Designing a minibinder against a bacterial putative pre-16S rRNA nuclease

A proline on one of the target's strands is the landmark of this site, lying beside helices that offer both hydrophobic and charged side chains. The target is a putative pre-16S rRNA nuclease from a bacterium, possibly just one domain of it. The binder is a helical protein of 93 residues that meets it mainly through its second helix. All structures and outcomes here are predictions from a model, with no experiment behind them.

Target sequence: MVIISFDVGVKRIGVAVCDANQIIASPLKTLINNNNLDIELKKIFKEYNPEKILIGNPVNMDGSKNNSIDFIEKFVNKIKNLFPDKEIIFWDERLTSKDAEEIMIKANTSRKKRKNKIDMVAAALILRSYLNSNRLR

Starting binder: SDQEFIEKLASELDPADEDVLYKIRLIVFVRAGDDPNLFAKAMIRLYQKIKELYEEGKLTEEEYEEAMQRLKIFVAKQGEGKEAFDKLLKKEQ

Modelled complex:
């Protein structure tokens, strides 16, 4: 069963995918949040046919009425419209953002290479966190 | 250089920590994409580091065997990186 994860931003959306056995979370690509997004999402879903969609969600301090996630809500509605039979799961991304920054620093490479990969690496870390929590003890 | 990069990664290895191997995979991915050769070189250097720690008395036999098994299992899941690793490992022998 394949799971796809998204790290949703205003301009860019990081994508990661796991294998059918849910052992390895891998960065896949970064999508541009523009008029072609629907086409790119359809291509990805045709190729991978995920059963679950994981969306990174910045955790509110008290979990209440936070309007700062408006871009995430718009993306979720797009997914529901395009793929209405897929399960959507929200996952806390606060625990992975420190790791993403550490990874970028330790790669010791150009800003261009880091910029092209940070979003999909963040999505991979979110997916791994989910997979690790679901592996039983 | 890539060799200096790999040595720095190896210096930070905790052989009991499964998350370190995954983070190293992502670090290599950021630096060089899905290049199976840099990944394999990094994994060979970690293999050597585990042996060094054992020879220095810093790992028990059980810790050494567990660290090596963990590395082997991790590499086995990497596809083309596994083939490059196996090729380089034969040269070490």
């Amino acid at each position: 069963m394949v799971i796809i994860s998204f790290d949703v931003g205003v301009k860019r959306i990081g994508v990661a995918v796991c294998d059918a056995n849910q052992i390895i979370a891998s960065p896949l690509k970064t999508l541009i949040n523009n008029n072609n997004l629907d086409i790119e999402l359809k291509k990805i879903f045709k190729e991978y046919n995920p059963e679950k969609i994981l969306i990174g969600n910045p955790v509110n301090m008290d979990g209440s009425k936070n309007n700062s996630i408006d871009f995430i809500e718009k993306f979720v509605n797009k997914i529901k419209n395009l793929f209405p039979d897929k399960e959507i799961i929200f996952w806390d991304e606060r625990l992975t953002s420190k790791d993403a920054e550490e990874i970028m620093i330790k790669a010791n490479t150009s800003r261009k290479k880091r910029k092209n990969k940070i979003d999909m690496v963040a999505a991979a870390l979110i997916l791994r966190s989910y997979l690790n929590s679901n592996r039983l003890r | 250089s890539d060799q200096e990069f790999i040595e720095k990664l190896a210096s930070e290895l905790d052989p009991a920590d499964e998350d370190v191997l995954y983070k190293i995979r992502l670090i290599v991915f950021v630096r060089a994409g899905d290049d199976p050769n840099l990944f394999a070189k990094a994994m060979i250097r970690l293999y050597q580091k585990i042996k060094e720690l054992y020879e220095e008395g810093k790992l028990t036999e059980e810790e050494y065997e567990e660290a090596m098994q963990r590395l082997k299992i991790f590499v086995a899941k990497q596809g083309e990186g596994k083939e490059a690793f196996d090729k380089l490992l034969k040269k070490e022998q």

Each round mutates the best binder so far, called the reference, and is compared with it. Mutated residues always belong to the binder, and their partners to the target.

Round 1 is Glu18Asp + Leu26Ser + Arg31Lys. Glu18 grazes target Arg128, Leu26 rests against Pro27, Ile103 and Leu125, and Arg31 hydrogen-bonds to the backbone of Ala107 and Asn108. The modelled interface deteriorates sharply. Asp18 gains a salt bridge to Arg128, but Ser26 keeps only Ile103 and Lys31 loses both of those hydrogen bonds. A small polar serine probably leaves the hydrophobic patch poorly covered.

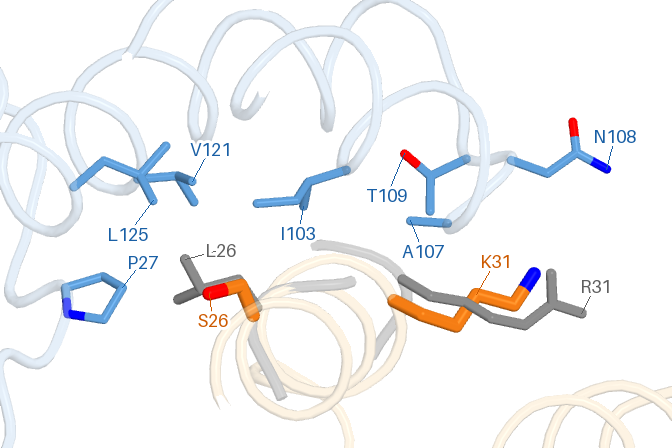
Arg31Lys and Leu26Ser near target Pro27, Ile103, Ala107 and Leu125, with old side chains gray, new ones orange and target residues blue. These views use one predicted model apiece and draw its polar contacts as dashes; the text counts only contacts that most of the models share.

Round 2 tries Phe29Arg + Arg31Met. Phe29 lies against target Pro27, Lys117, Met120 and Val121, while Arg31 bonds to the backbone around Ala107. The pair is predicted to be severely damaging. The model cannot place this binder reliably, so there are no new contacts to read. Putting a positive charge among hydrophobic groups and beside a lysine is a plausible cause.

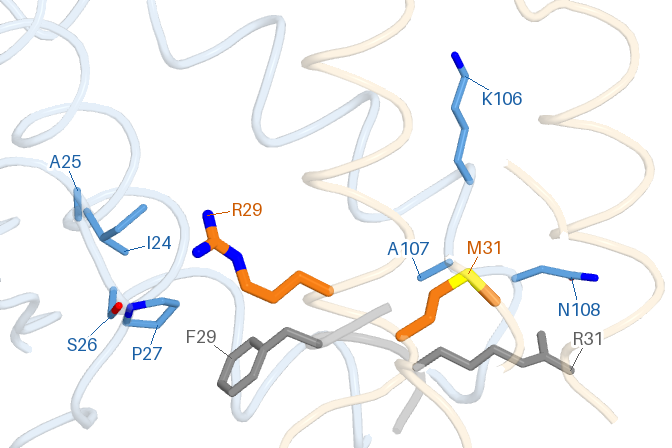
Phe29Arg and Arg31Met overlaid on the reference pose, near target Pro27, Ala107 and Asn108.

Round 3, Glu12Ala + Leu26Phe, replaces the salt-bridge partner of target Lys106 and the leucine beside Pro27, Ile103 and Leu125. The modelled interface deteriorates. The bridge is gone, and although Phe26 also reaches Val121 and Ala124, binder Tyr22 loses its backbone bonds to target Ala25 and Ala124. The larger ring may be displacing its neighbor.

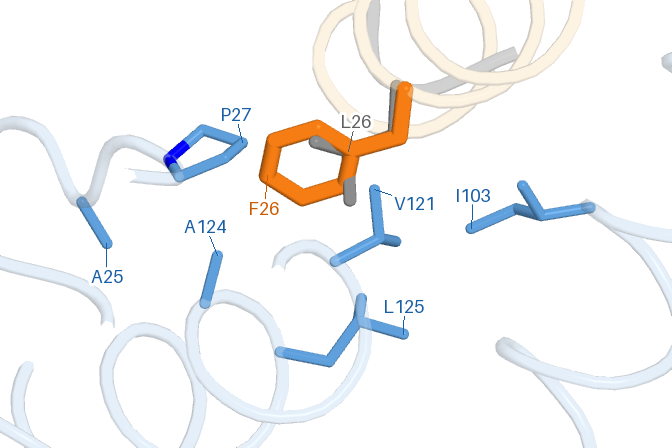
Leu26Phe among target Pro27, Ile103, Val121, Ala124 and Leu125.

In round 4, Leu26Pro + Arg31Gln alters that same leucine and the arginine bonded to the target backbone at Ala107 and Asn108. The predicted damage is severe, and no trustworthy binding arrangement emerges. Proline lacks the backbone NH that a helix needs, so it may distort the binder's main contact helix.

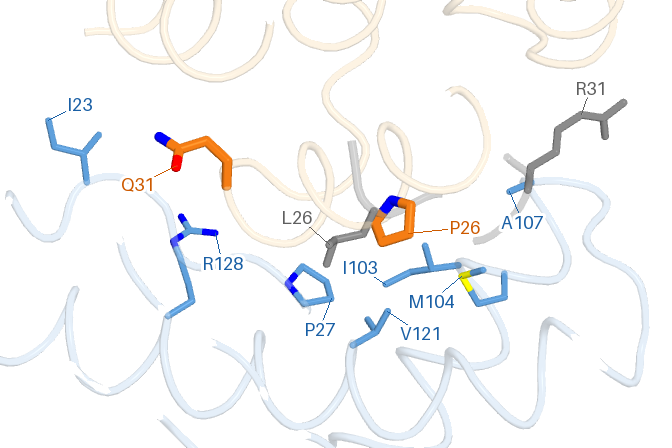
Leu26Pro and Arg31Gln with target Pro27, Ile103, Ala107 and Val121.

Round 5 is Glu12Asn + Phe29His. Glu12 pairs with target Lys106, and Phe29 covers Pro27, Lys117, Met120 and Val121. The combination is predicted to be damaging. Asn12 has no lasting partner, and His29 keeps Pro27 and a backbone bond to Lys117 but leaves Met120 and Val121. Histidine is likely too small and polar for this surface.

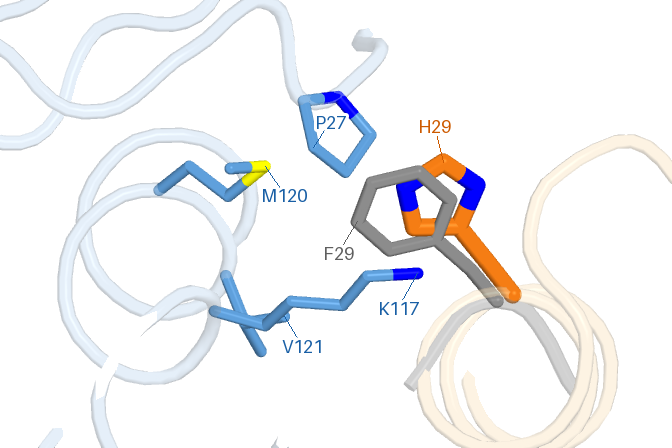
Phe29His beside target Pro27, Lys117, Met120 and Val121.

Round 6 combines Tyr22Gln + Arg25Phe + Phe29Trp. Tyr22 touches target Ala25 and Arg128 and bonds to the backbone of Ala25 and Ala124, Arg25 bonds to Ser26, and Phe29 covers the Met120 patch. The modelled interface improves, and this becomes the reference. Gln22 keeps the Ala25 bond and, like Phe25, lies against target Ile24. Trp29 retains the phenylalanine's partners and adds a backbone bond to Lys117. Better hydrophobic coverage is a reasonable explanation, though no single mutation can be credited.

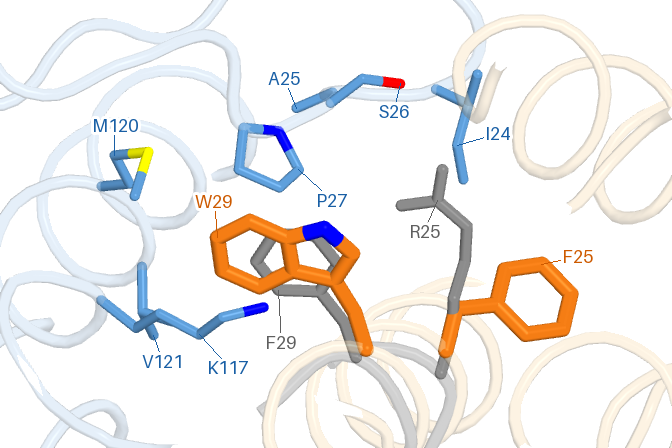
Phe29Trp and Arg25Phe with target Ile24, Pro27, Lys117, Met120 and Val121.

Round 7 makes Lys23Gln + Gln69Lys + Ile73Phe. Lys23 touches target Ile103 and forms a salt bridge with Asp99. On the binder's fourth helix, Gln69 meets target Ile23, and Ile73 meets target Asp19, Ile23 and Ile24. The modelled interface deteriorates. Neutral Gln23 keeps only Ile103, and both fourth-helix positions let go of Ile23. The lost charge pair and lost packing could each contribute.

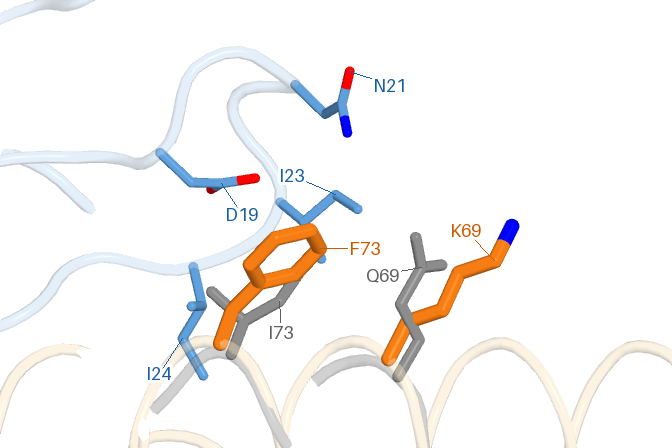
Ile73Phe and Gln69Lys near target Asp19, Ile23 and Ile24.

Round 8, Phe5Trp + Val30Tyr, enlarges two residues that touch target Ala107, with Val30 also meeting Met104. The changes are predicted to be tolerated, and the reference stays. Trp5 bonds to the Lys106 backbone, and Tyr30 extends to Thr109, Arg114, Lys117, Ile118 and Val121. Binder Trp29 and Gly33 lose backbone bonds to Lys117, which may offset the extra contact.

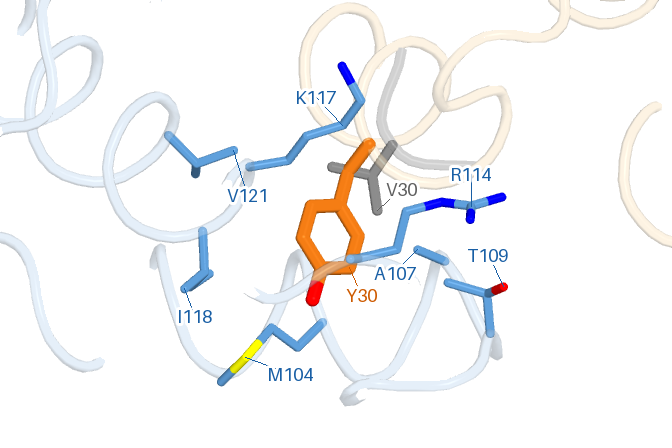
Val30Tyr among target Met104, Ala107, Arg114, Lys117 and Val121.

Round 9 is Glu12Ser + Phe25Met + Phe74Leu. Glu12 now only brushes target Lys106, both phenylalanines lean on Ile24, and Phe74 also reaches Pro27. Here the modelled interface deteriorates badly. Ser12 has no partner, Met25 just skims Ile24, and Leu74 just skims Ser26. Removing both rings probably uncovers this stretch of the target.

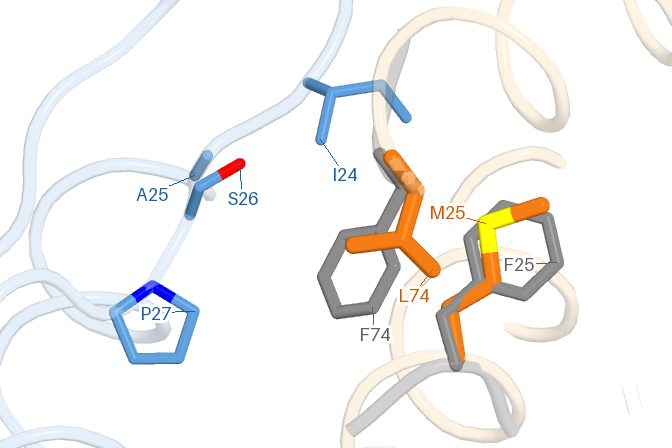
Phe74Leu and Phe25Met beside target Ile24, Ser26 and Pro27.

Round 10 tries Phe5Tyr + Val30His + Arg70Asn. Phe5 and Val30 flank target Ala107, while Arg70 touches Ile23 and bonds to its backbone, close to the like charges of Arg128 and Arg135. The set is predicted to be very damaging. Tyr5 and His30 both gain contacts, but Asn70 trades Ile23 for Ile24, and binder Gln22 loses its hold on target Ala25. The lost backbone bonds, or a polar histidine against Met104 and Val121, may be responsible.

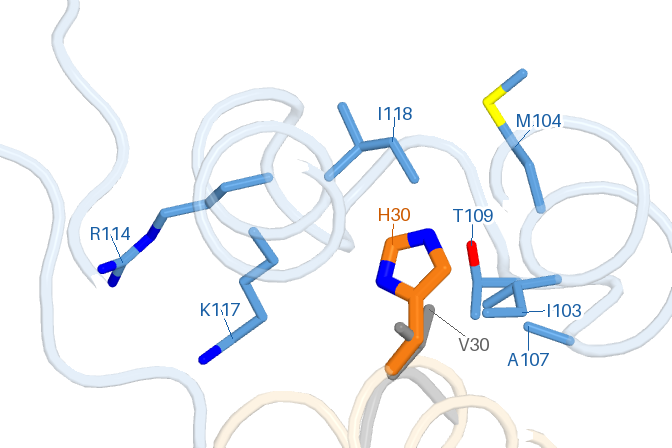
Val30His with target Met104, Ala107 and Lys117.

In round 11 the mutations are Glu18Pro + Asn37Glu + Lys77Pro. Glu18 forms salt bridges with target Arg128 and Arg135, Asn37 has no regular partner, and Lys77 touches Ser26. The modelled interface deteriorates. Neither Pro18 nor Glu37 holds a contact, and Pro77 only brushes Ser26, Leu28 and Tyr48. Binder residues 19, 22 and 25 also lose contacts, so Pro18 may be disturbing the second helix.

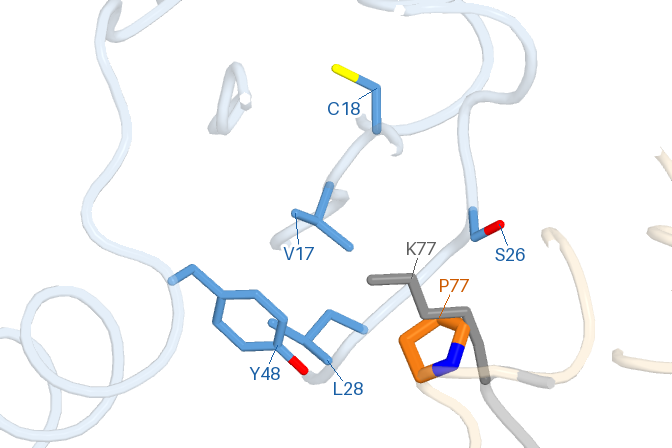
Lys77Pro near target Val17, Ser26, Leu28 and Tyr48.

Round 12 is Lys23Tyr + Arg31Gln + Phe74His. Lys23 pairs with target Asp99, Arg31 bonds to the backbone at Ala107 and Asn108, and Phe74 covers Ile24 and Pro27. The prediction is heavily damaging, with the binder's position left uncertain. Three separate attachment points change together, so the loss cannot be assigned to one.

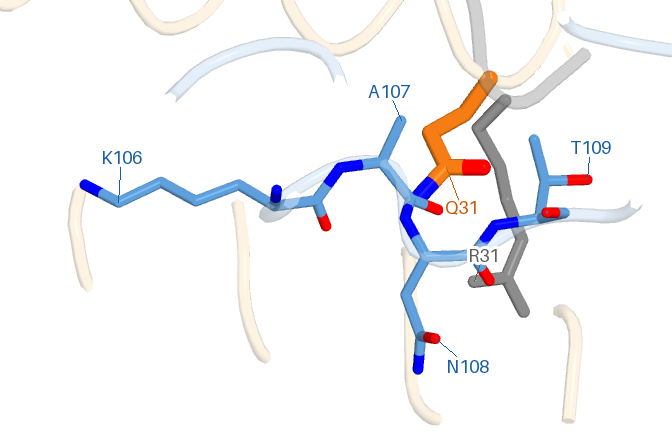
Arg31Gln overlaid on the reference pose, beside target Lys106, Ala107, Asn108 and Thr109.

Round 13 brings Asp19Asn + Ile73Gly. Binder Asp19 forms a salt bridge with target Arg128 and a hydrogen bond with Asn132, while Ile73 touches target Asp19, Ile23 and Ile24. This is predicted to be advantageous, and both mutations are kept. Asn19 retains the Asn132 bond, Gly73 makes only glancing contact, and binder Phe74 gains target Ser26. Less bulk may let the fourth helix settle better, but the contacts do not clearly explain the gain.

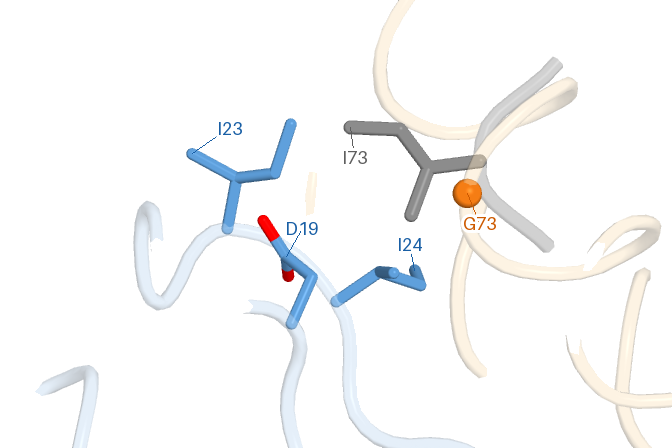
Ile73Gly opposite target Asp19, Ile23 and Ile24.

Round 14 is Glu18Gly + Ala32Leu + Lys77Ala. Glu18 pairs with target Arg128, Ala32 grazes Lys113, and Lys77 lies against Val17 and Ser26. The modelled interface improves, making this the new reference. None of the new residues makes a firm contact. Elsewhere, binder Glu12 and Lys23 form salt bridges with target Lys106 and Glu102, so the benefit may come indirectly from a slight repositioning.

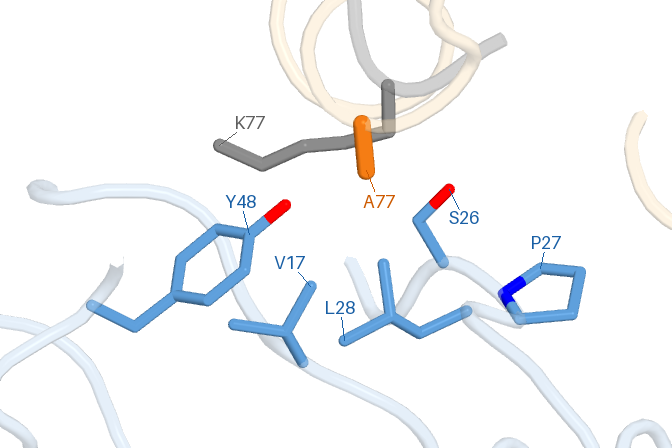
Lys77Ala near target Val17, Ser26, Pro27 and Leu28.

Round 15 tests Phe5Ile + Asn19Asp. Phe5 touches target Ala107, and Asn19 now hydrogen-bonds to both Arg128 and Asn132. The modelled interface is essentially unchanged, and the reference stays. Ile5 makes only light contact, and Asp19 keeps the Asn132 bond. Since restoring the aspartate costs nothing evident here, the gain in round 13 may owe more to Gly73.

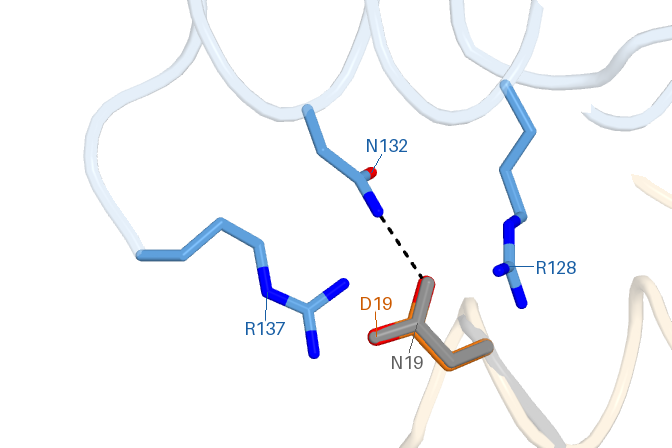
Asn19Asp with target Arg128, Asn132 and Arg137.

Round 16 pairs Glu12Asn + Phe74Tyr. Glu12 bridges to target Lys106, and Phe74 lies across Ile24, Ser26 and Pro27, with a backbone bond to Ser26. The result is predicted to be damaging. Asn12 has no partner, and Tyr74 loses Pro27 and the backbone bond. The added hydroxyl may fit poorly, though the missing salt bridge could also matter.

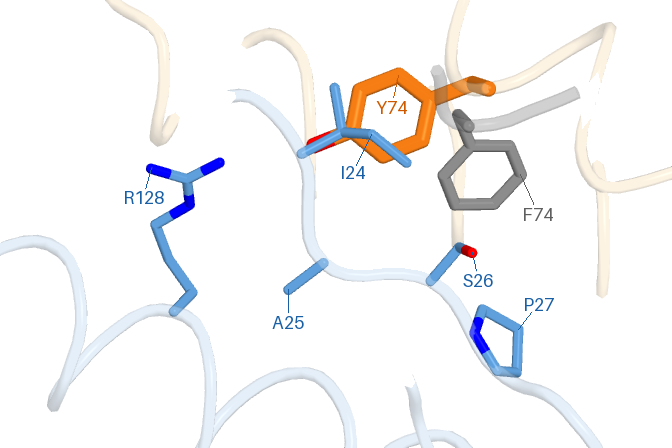
Phe74Tyr beside target Ile24, Ser26 and Pro27.

Round 17, Asn19Tyr + Arg70Phe, replaces the asparagine bonded to target Arg128 and Asn132 and the arginine bonded to the Ile23 backbone. The modelled interface deteriorates. Tyr19 swaps its hydrogen bonds for one to Asp99, and Phe70 touches Ile23 and Ile24 but cannot donate a side-chain hydrogen bond. As in round 10, that bond may be worth more than relief from the nearby positive charges.

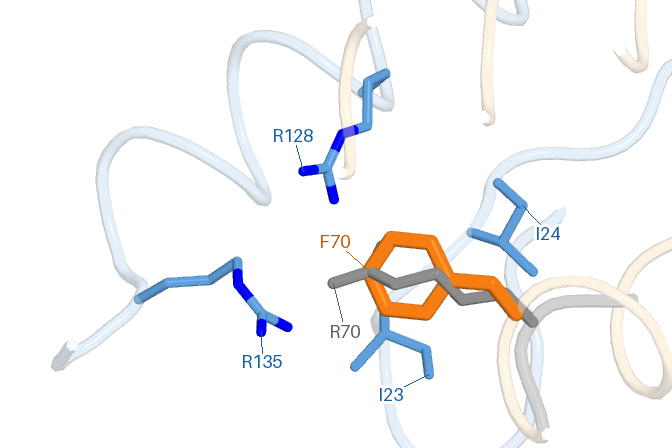
Arg70Phe with target Ile23, Ile24, Arg128 and Arg135.

Round 18 is Phe25Met + Gln78Leu. Phe25 rests on target Ile24, while Gln78 hydrogen-bonds to Ser26 and the Pro27 backbone. This pair is predicted to be damaging. Met25 still meets Ile24 and Leu78 touches Pro27, but the glutamine's bonds disappear, as does the backbone bond from binder Phe74 to Ser26. Either the lost ring or the lost polar contacts could be the cause.

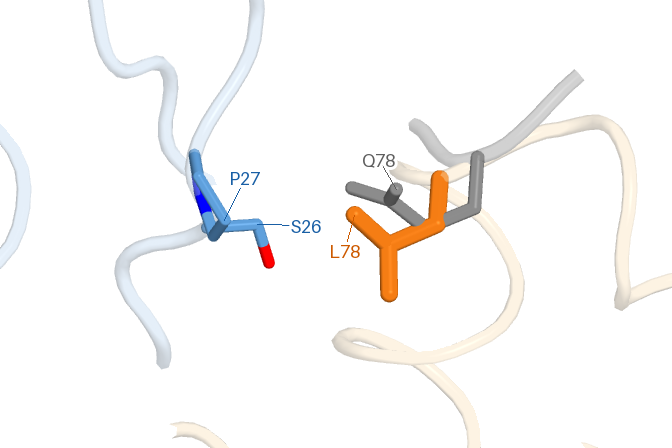
Gln78Leu beside target Ser26 and Pro27.

Round 19 makes Phe5Tyr + Ala77Pro + Gln78Met. Phe5 touches target Ala107, Ala77 skims the strands around Ser26, and Gln78 bonds to Ser26 and Pro27. All three together are predicted to be tolerated, leaving the reference in place. Tyr5 bonds to the Lys106 backbone, Pro77 meets Val17 and Ser26, and Met78 meets Pro27. Gln78's hydrogen bonds therefore look replaceable, which points somewhat toward Phe25Met in round 18.

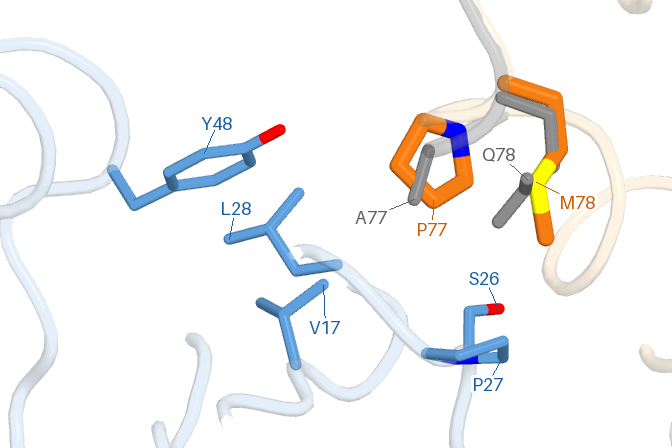
Ala77Pro and Gln78Met near target Val17, Ser26, Pro27 and Leu28.

The best design overall comes from round 14 and carries Glu18Gly + Asp19Asn + Tyr22Gln + Arg25Phe + Phe29Trp + Ala32Leu + Ile73Gly + Lys77Ala. Its modelled interface is greatly improved over the start and is predicted with confidence.

Final binder: SDQEFIEKLASELDPADGNVLQKIFLIVWVRLGDDPNLFAKAMIRLYQKIKELYEEGKLTEEEYEEAMQRLKGFVAAQGEGKEAFDKLLKKEQ

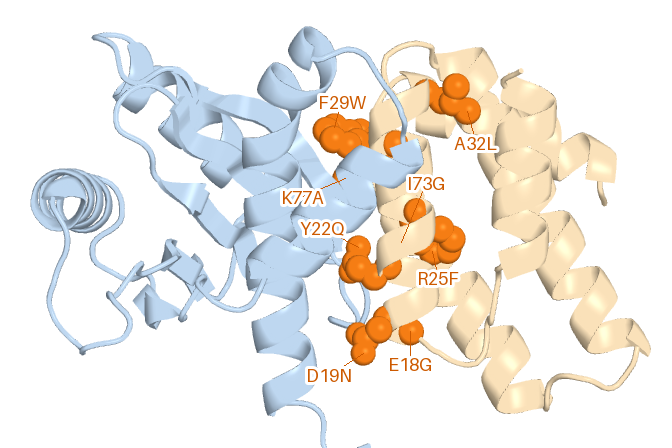
The final complex, with the target pale blue, the binder pale orange and side chains that differ from the start as orange spheres.

Because every round changes several residues, the lessons rest on patterns. The predictions favor a hydrophobic core on the binder's second helix: leucine at 26 against target Pro27, Ile103 and Leu125, a large aromatic at 29 over Met120 and Val121, and valine or tyrosine at 30 by Met104. They also favor phenylalanines at 25 and 74 covering target Ile24.

Around that core, they favor binder Lys23 facing target Asp99 and Glu102, Glu12 facing Lys106, Gln22 and Arg70 bonding to the target backbone, and asparagine or aspartate at 19 by Asn132. Arg31 by target Ala107 is worth keeping, since every variant replacing it fares far worse. The best design is small at binder positions 73 and 77, while 5, 77 and 78 accept some variety. The predictions argue against polar or charged side chains at 26 and 29, proline in the second helix, and adding bulk simply to make more contact.